Student: The target is a glutaredoxin family protein from Aquabacterium sp., with this sequence: MRPAHTPWGRSLWSLALLLAVVSGGFQAYHWWQREQLSASIQTRAQSVPITLYTTSTCPYCAQAKVWLDGHQVRWTECNIELDQACQAAFNRQGAPGVPLMRVGDQWHLGFDVAWLDQALQSVTPDRVR

The starting binder is a nanobody: QVQLAESGGGLVQAGGSLRLSCAASGRTSSLWNMGWFRQAPGKERDFVAGIILRDGSTYYADSVKGRFTITRDNYKNTLYLQMDSLKPEDTAVYYCKGNYSRYWSEGADAVWGQGTLVTVSS

Modelled complex:
């Protein structure tokens, strides 16, 4: 590579600058997509309840709670160790463990933001599955 | 897709044993989980036992823990439920279920067998 006194040196710096701009734009786009996803979930959760079935010592449940609270998403805890109605509802699903997510009549094993967005969209504007 | 067929139901006296079978055919490698459910007359369908196919982990409803054992023969694509120390309360139609994914909703994400009747007399 030649110093900046050659056309090849300036061309390489221009290419490096272009790659930095494209990379920065790509990172900004992905950040924006994540913000739109969490905002969509937050808005839809105002009208459609999200229920998280948990136990008191579940690490993956704790991670789900941190995400939901951190993005100011409305949600309800159903602790299957502390609430017999929650335990009965959980047991009827036959899932192997917690967290178990519920949106309307839709259930998902584990915490999954993409699924949560899909499930909320499917019951909005007017249908429970 | 996957088809499930249960067999092995019948009449047995309390304290007896039965083994249920669920033969799976079709694209059985697409299943994530399999399990047994039961429905007594006039009641909702309840979970009995399940198995995660990737690692063979099993789990049970509290009402059957210690009495029932779920197993799977991967070579035969057959799920078994060994039911010991049977009680009249275990009387129900037993269903085999397969889940294609962690999407736990009914419908396209699950497949059910037609059921086999188990009657436990006093």
């Amino acid at each position: 590579m030649r110093p900046a006194h050659t056309p090849w040196g300036r061309s390489l710096w221009s290419l490096a600058l272009l790659l930095a701009v494209v990379s920065g734009g790509f990172q900004a786009y992905h950040w924006w997509q994540r913000e739109q996803l969490s905002a969509s979930i937050q808005t839809r959760a105002q009208s459609v309840p999200i229920t998280l079935y948990t136990t008191s010592t579940c690490p993956y449940c704790a991670q789900a709670k941190v995400w939901l609270d951190g993005h100011q998403v409305r949600w309800t805890e159903c602790n299957i160790e502390l609430d017999q109605a929650c335990q009965a509802a959980f047991n009827r699903q036959g899932a192997p463990g917690v967290p178990l997510m519920r949106v309307g009549d839709q259930w998902h094993l584990g915490f999954d933001v993409a699924w949560l967005d899909q499930a909320l969209q499917s019951v909005t504007p007017d249908r429970v599955r | 897709q996957v088809q499930l067929a249960e067999s092995g139901g019948g009449l047995v006296q309390a304290g007896g044993s039965l083994r249920l079978s669920c033969a799976a055919s079709g694209r059985t490698s697409s299943l994530w989980n399999m399990g047994w459910f039961r429905q007594a007359p006039g009641k909702e369908r309840d979970f009995v036992a399940g198995i995660i196919l990737r690692d063979g982990s099993t789990y049970y409803a509290d009402s059957v823990k210690g009495r029932f054992t779920i197993t799977r023969d991967n070579y035969k694509n057959t799920l078994y439920l060994q039911m010991d120390s049977l009680k009249p309360e275990d009387t129900a139609v037993y269903y085999c279920k397969g889940n294609y994914s962690r999407y736990w909703s009914e419908g396209a994400d699950a497949v059910w067998g037609q059921g086999t009747l188990v009657t436990v007399s006093s």

Where is the site?

Tutor: It centres on the target's Gly94–Pro96 loop, the helix before it, and the strand from Gln106 to Leu109. Numbering is sequential along each chain, not an antibody scheme. All structures and binding effects here are computed rather than measured.

Student: The first design changes binder tyrosine 59 to leucine and serine 105 to histidine. What happens?

Tutor: Tyr59 covers the target loop and hydrogen-bonds to its Gly94 backbone; Ser105 touches target Gln106 and bonds to the Trp107 backbone. The result is a large predicted loss. No reliable pose emerges, and the two effects cannot be separated.

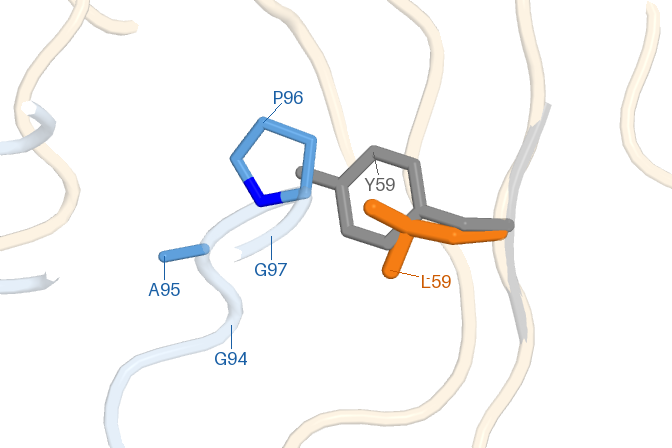
Tyrosine 59 to leucine, overlaid near target Gly94–Gly97, with the old side chain gray, the new orange and target residues blue. The close-ups each come from a single predicted structure, whose polar contacts are dashed; a bond that most other predictions lack is treated as absent in the text.

Student: What about tyrosine 59 to methionine with tyrosine 103 to phenylalanine?

Tutor: Tyr59 holds that loop, while Tyr103 rests against target His108 and Trp115. The pair is expected to hurt badly, leaving the placement uncertain. Both hydroxyls disappear, along with the ring at 59, and any of these might matter.

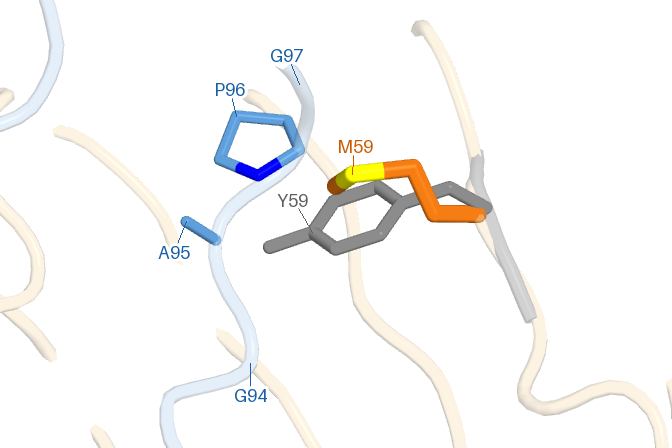
Tyrosine 59 to methionine, overlaid near target Gly94–Gly97.

Student: And tryptophan 104 to phenylalanine with serine 105 to arginine?

Tutor: Trp104 spans target Gln93 through Pro96, Trp107 and Leu109, and Ser105 sits by target Gln106. This is a predicted gain and becomes the parent sequence, the base for further edits. Phe104 touches only target Gln93 and Trp107, but Arg105 forms a salt bridge with target Asp105, and binder Glu106 gains a backbone hydrogen bond to that aspartate. These links may outweigh the lost packing.

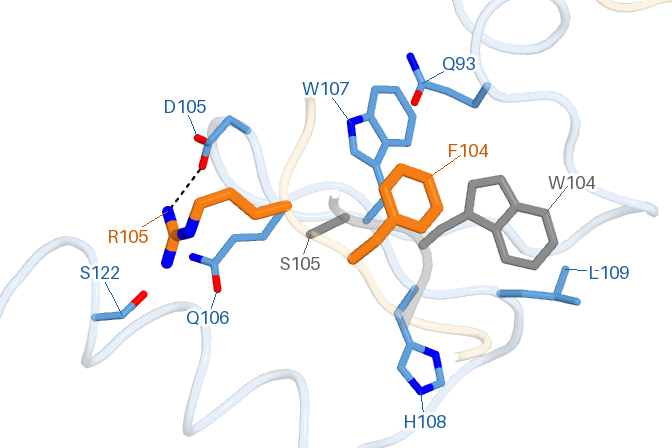
Tryptophan 104 to phenylalanine and serine 105 to arginine, near target Gln93, Asp105 and Trp107.

Student: What does phenylalanine 104 to aspartate do?

Tutor: The ring lies against target Gln93 and Trp107. Replacing it is predicted to weaken binding greatly. No pose is dependable, but a small charged group probably suits this packing site poorly.

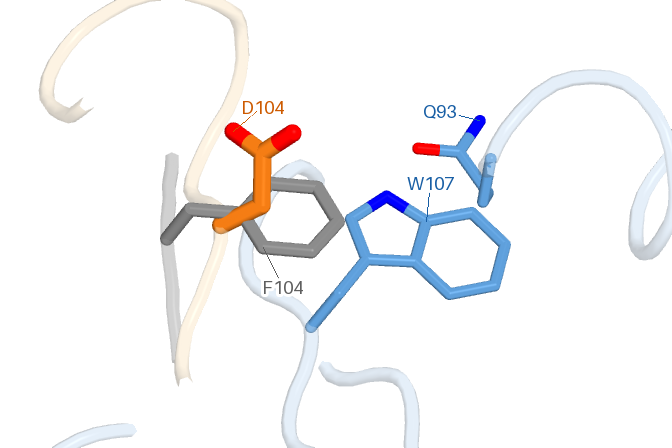
Phenylalanine 104 to aspartate, overlaid near target Gln93 and Trp107.

Student: And tyrosine 59 to leucine alone?

Tutor: In this parent sequence, Tyr59 touches target Ala95 and Pro96. The predicted loss is large, with no settled pose. Leucine, like methionine, lacks the flat ring that likely fits against proline.

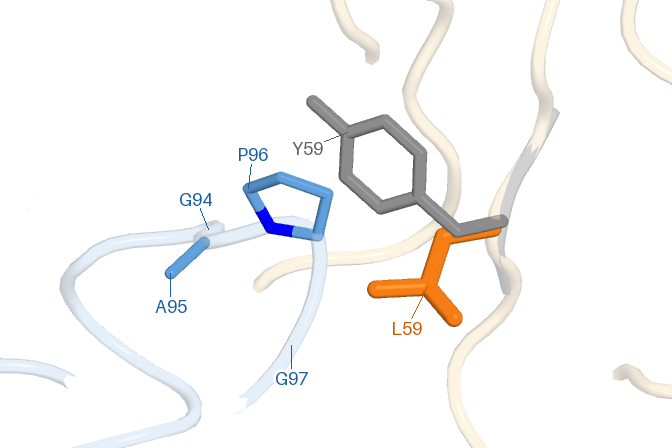
Tyrosine 59 to leucine, overlaid near target Ala95 and Pro96.

Student: How about phenylalanine 104 to isoleucine with glutamate 106 to glutamine?

Tutor: Phe104 meets target Gln93 and Trp107; Glu106 hydrogen-bonds to target Asp105 and Trp107. Together the edits are expected to hurt severely. Without a trustworthy structure, the missing ring and the missing charge both remain suspects.

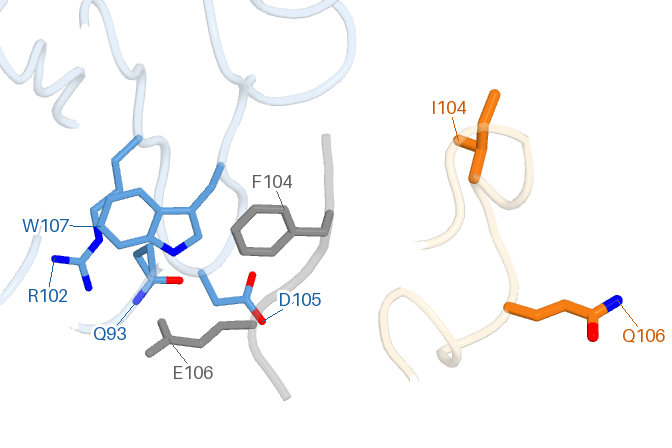
Phenylalanine 104 to isoleucine and glutamate 106 to glutamine, overlaid near target Gln93, Asp105 and Trp107.

Student: And phenylalanine 104 to tryptophan?

Tutor: Besides its ring contacts, Phe104 pairs its backbone with target Trp107. This edit is predicted to strengthen binding greatly and gives the new parent sequence, with Arg105 retained. Trp104 keeps the pairing, reaches target Leu100 and hydrogen-bonds to target Gln93. Its larger ring and NH donor probably suit the site better.

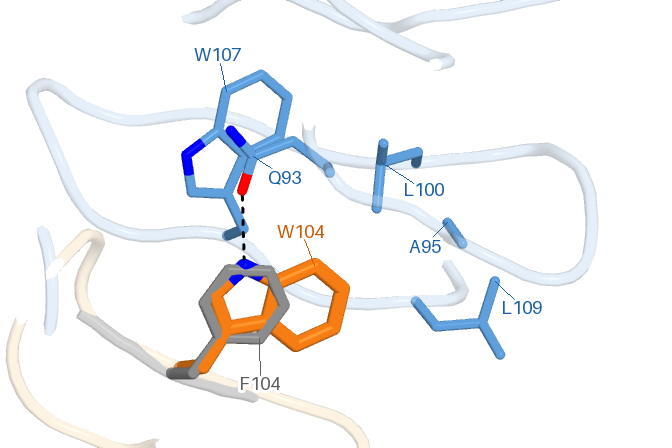
Phenylalanine 104 to tryptophan, near target Gln93, Leu100 and Trp107.

Student: What follows from arginine 105 to isoleucine?

Tutor: Arg105 makes the salt bridge to target Asp105 and a hydrogen bond to target Gln106. A large predicted loss follows, without a credible pose. Isoleucine's side chain can supply neither interaction, which likely explains it.

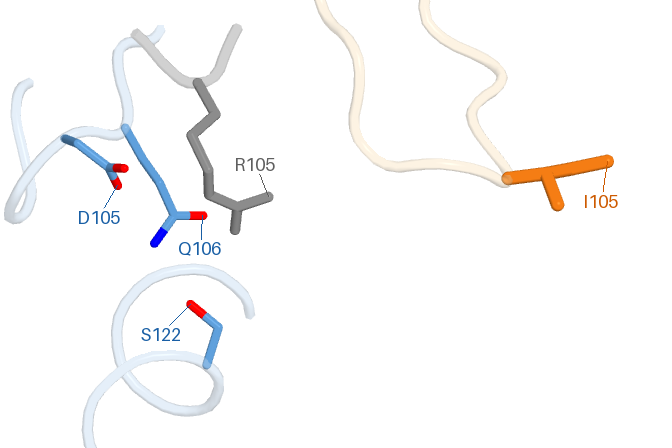
Arginine 105 to isoleucine, overlaid near target Asp105 and Gln106.

Student: And tryptophan 32 to tyrosine with tryptophan 104 to phenylalanine?

Tutor: Trp32 touches target Pro96 and Leu109; Trp104 engages target Gln93, Leu100 and Trp107. Binding is predicted to weaken sharply. Tyr32 loses the proline contact, while Phe104 loses the leucine contact and the bond to glutamine. Phenylalanine at 104 already fares far worse than tryptophan by itself, so Tyr32's share is unclear.

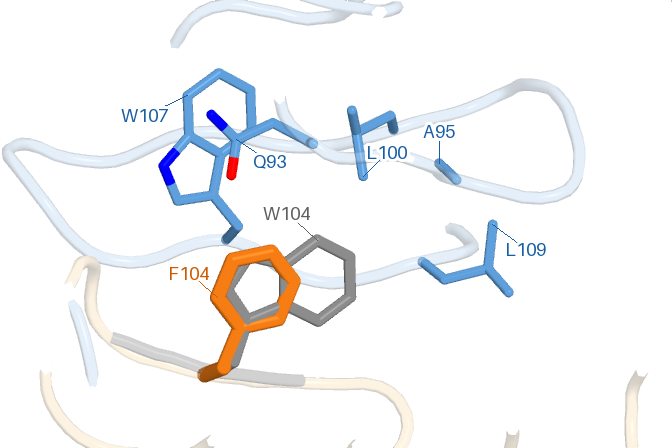
Tryptophan 104 to phenylalanine, near target Gln93, Leu100 and Trp107.

Student: What about tryptophan 104 to asparagine with arginine 105 to lysine?

Tutor: Trp104 leans on target Leu100 and Trp107, and Arg105 bonds to target Asp105 and Gln106. This design is expected to hurt greatly, and its placement is unresolved. Lysine keeps the charge, which suggests the lost ring matters, though arginine's shape may matter too.

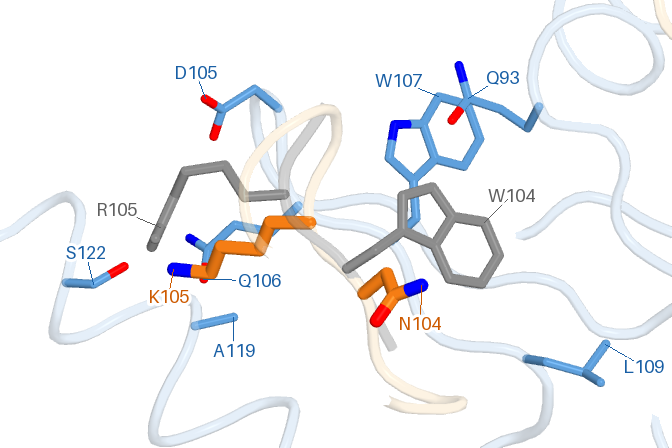
Tryptophan 104 to asparagine and arginine 105 to lysine, overlaid near target Gln93, Asp105 and Trp107.

Student: And arginine 102 to asparagine?

Tutor: Binder Arg102 touches target His108 and pairs backbones with target Leu109. Predicted binding is essentially unchanged, so the parent sequence stays. Asn102 loses the histidine contact but keeps the pairing and adds a hydrogen bond to the same backbone. The main chain may be what counts most here.

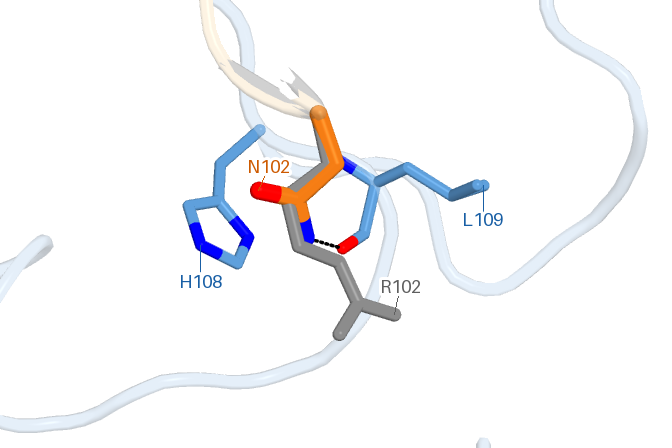
Arginine 102 to asparagine, near target His108 and Leu109.

Student: How does glutamate 106 to leucine fare?

Tutor: Glu106 hydrogen-bonds to target Gln93 and Trp107, and through its backbone to target Asp105. The edit brings a large predicted loss. Leu106 still touches the aspartate but makes none of those bonds, so packing alone seems insufficient.

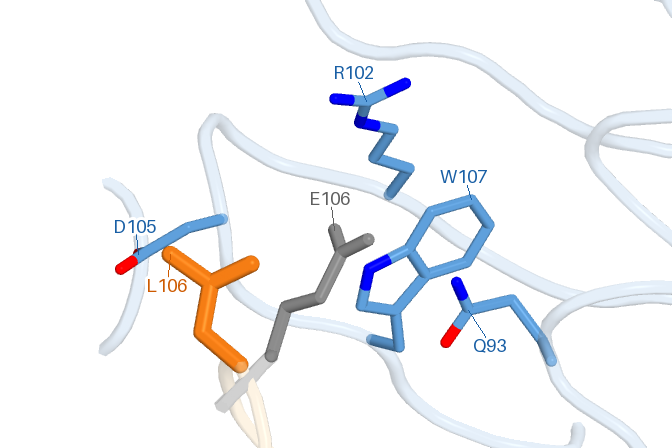
Glutamate 106 to leucine, near target Gln93, Asp105 and Trp107.

Student: And tryptophan 104 to phenylalanine with glutamate 106 to phenylalanine?

Tutor: Both original residues hydrogen-bond to target Gln93 and Trp107. The combination is predicted to weaken binding severely, and no convincing pose forms. Neither new side chain offers a polar group, a plausible cause.

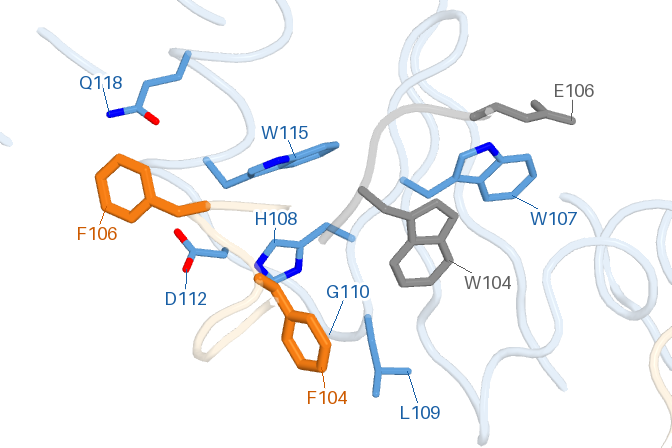
Tryptophan 104 and glutamate 106 each to phenylalanine, overlaid near target Trp107, His108 and Trp115.

Student: What about arginine 102 to isoleucine with arginine 105 to serine?

Tutor: These arginines contact target His108 and Leu109, and target Asp105 and Gln106, respectively. Replacing both is expected to hurt badly. The geometry is uncertain; losing the salt bridge probably contributes, but isoleucine's effect is not isolated.

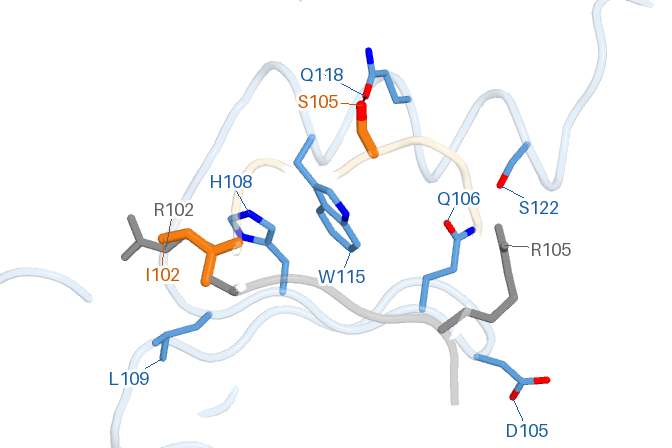
Arginine 102 to isoleucine and arginine 105 to serine, near target Asp105, Gln106 and His108.

Student: And isoleucine 52 to alanine with arginine 102 to lysine?

Tutor: Ile52 sits against target Pro96, and binder Arg102 against target His108. The predicted loss is large, with no reliable placement. Since position 102 tolerates asparagine, reduced packing at 52 is the likelier cause, though unproven.

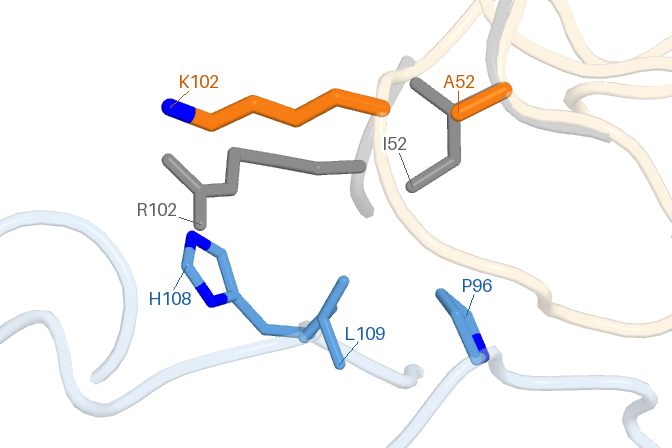
Isoleucine 52 to alanine and arginine 102 to lysine, overlaid near target Pro96, His108 and Leu109.

Student: Which design is best overall?

Tutor: The one combining Trp104 with Arg105: QVQLAESGGGLVQAGGSLRLSCAASGRTSSLWNMGWFRQAPGKERDFVAGIILRDGSTYYADSVKGRFTITRDNYKNTLYLQMDSLKPEDTAVYYCKGNYSRYWREGADAVWGQGTLVTVSS

Its only net edit is serine 105 to arginine, which therefore accounts for its large predicted gain over the start.

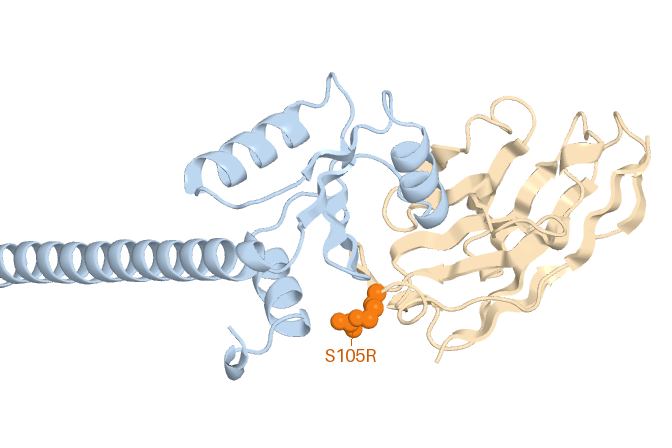
The final complex, with the target pale blue, the binder pale orange and the changed side chain, Arg105, as orange spheres.

Student: So what does this target want from a binder?

Tutor: The predictions favor a CDR3 loop that pairs its backbone with the target strand and carries three key side chains. Binder position 104 calls for tryptophan's large, hydrogen-bonding ring, 105 for arginine facing target Asp105, and 106 for a polar acceptor such as glutamate toward target Gln93 and Trp107.

Around target Pro96, they favor the binder's aromatic Tyr59 and, less certainly, bulky Trp32 and Ile52. Binder position 102 tolerates asparagine. They disfavor shrinking the ring at 104, removing the ring at 59, and putting hydrophobic side chains at 105 or 106.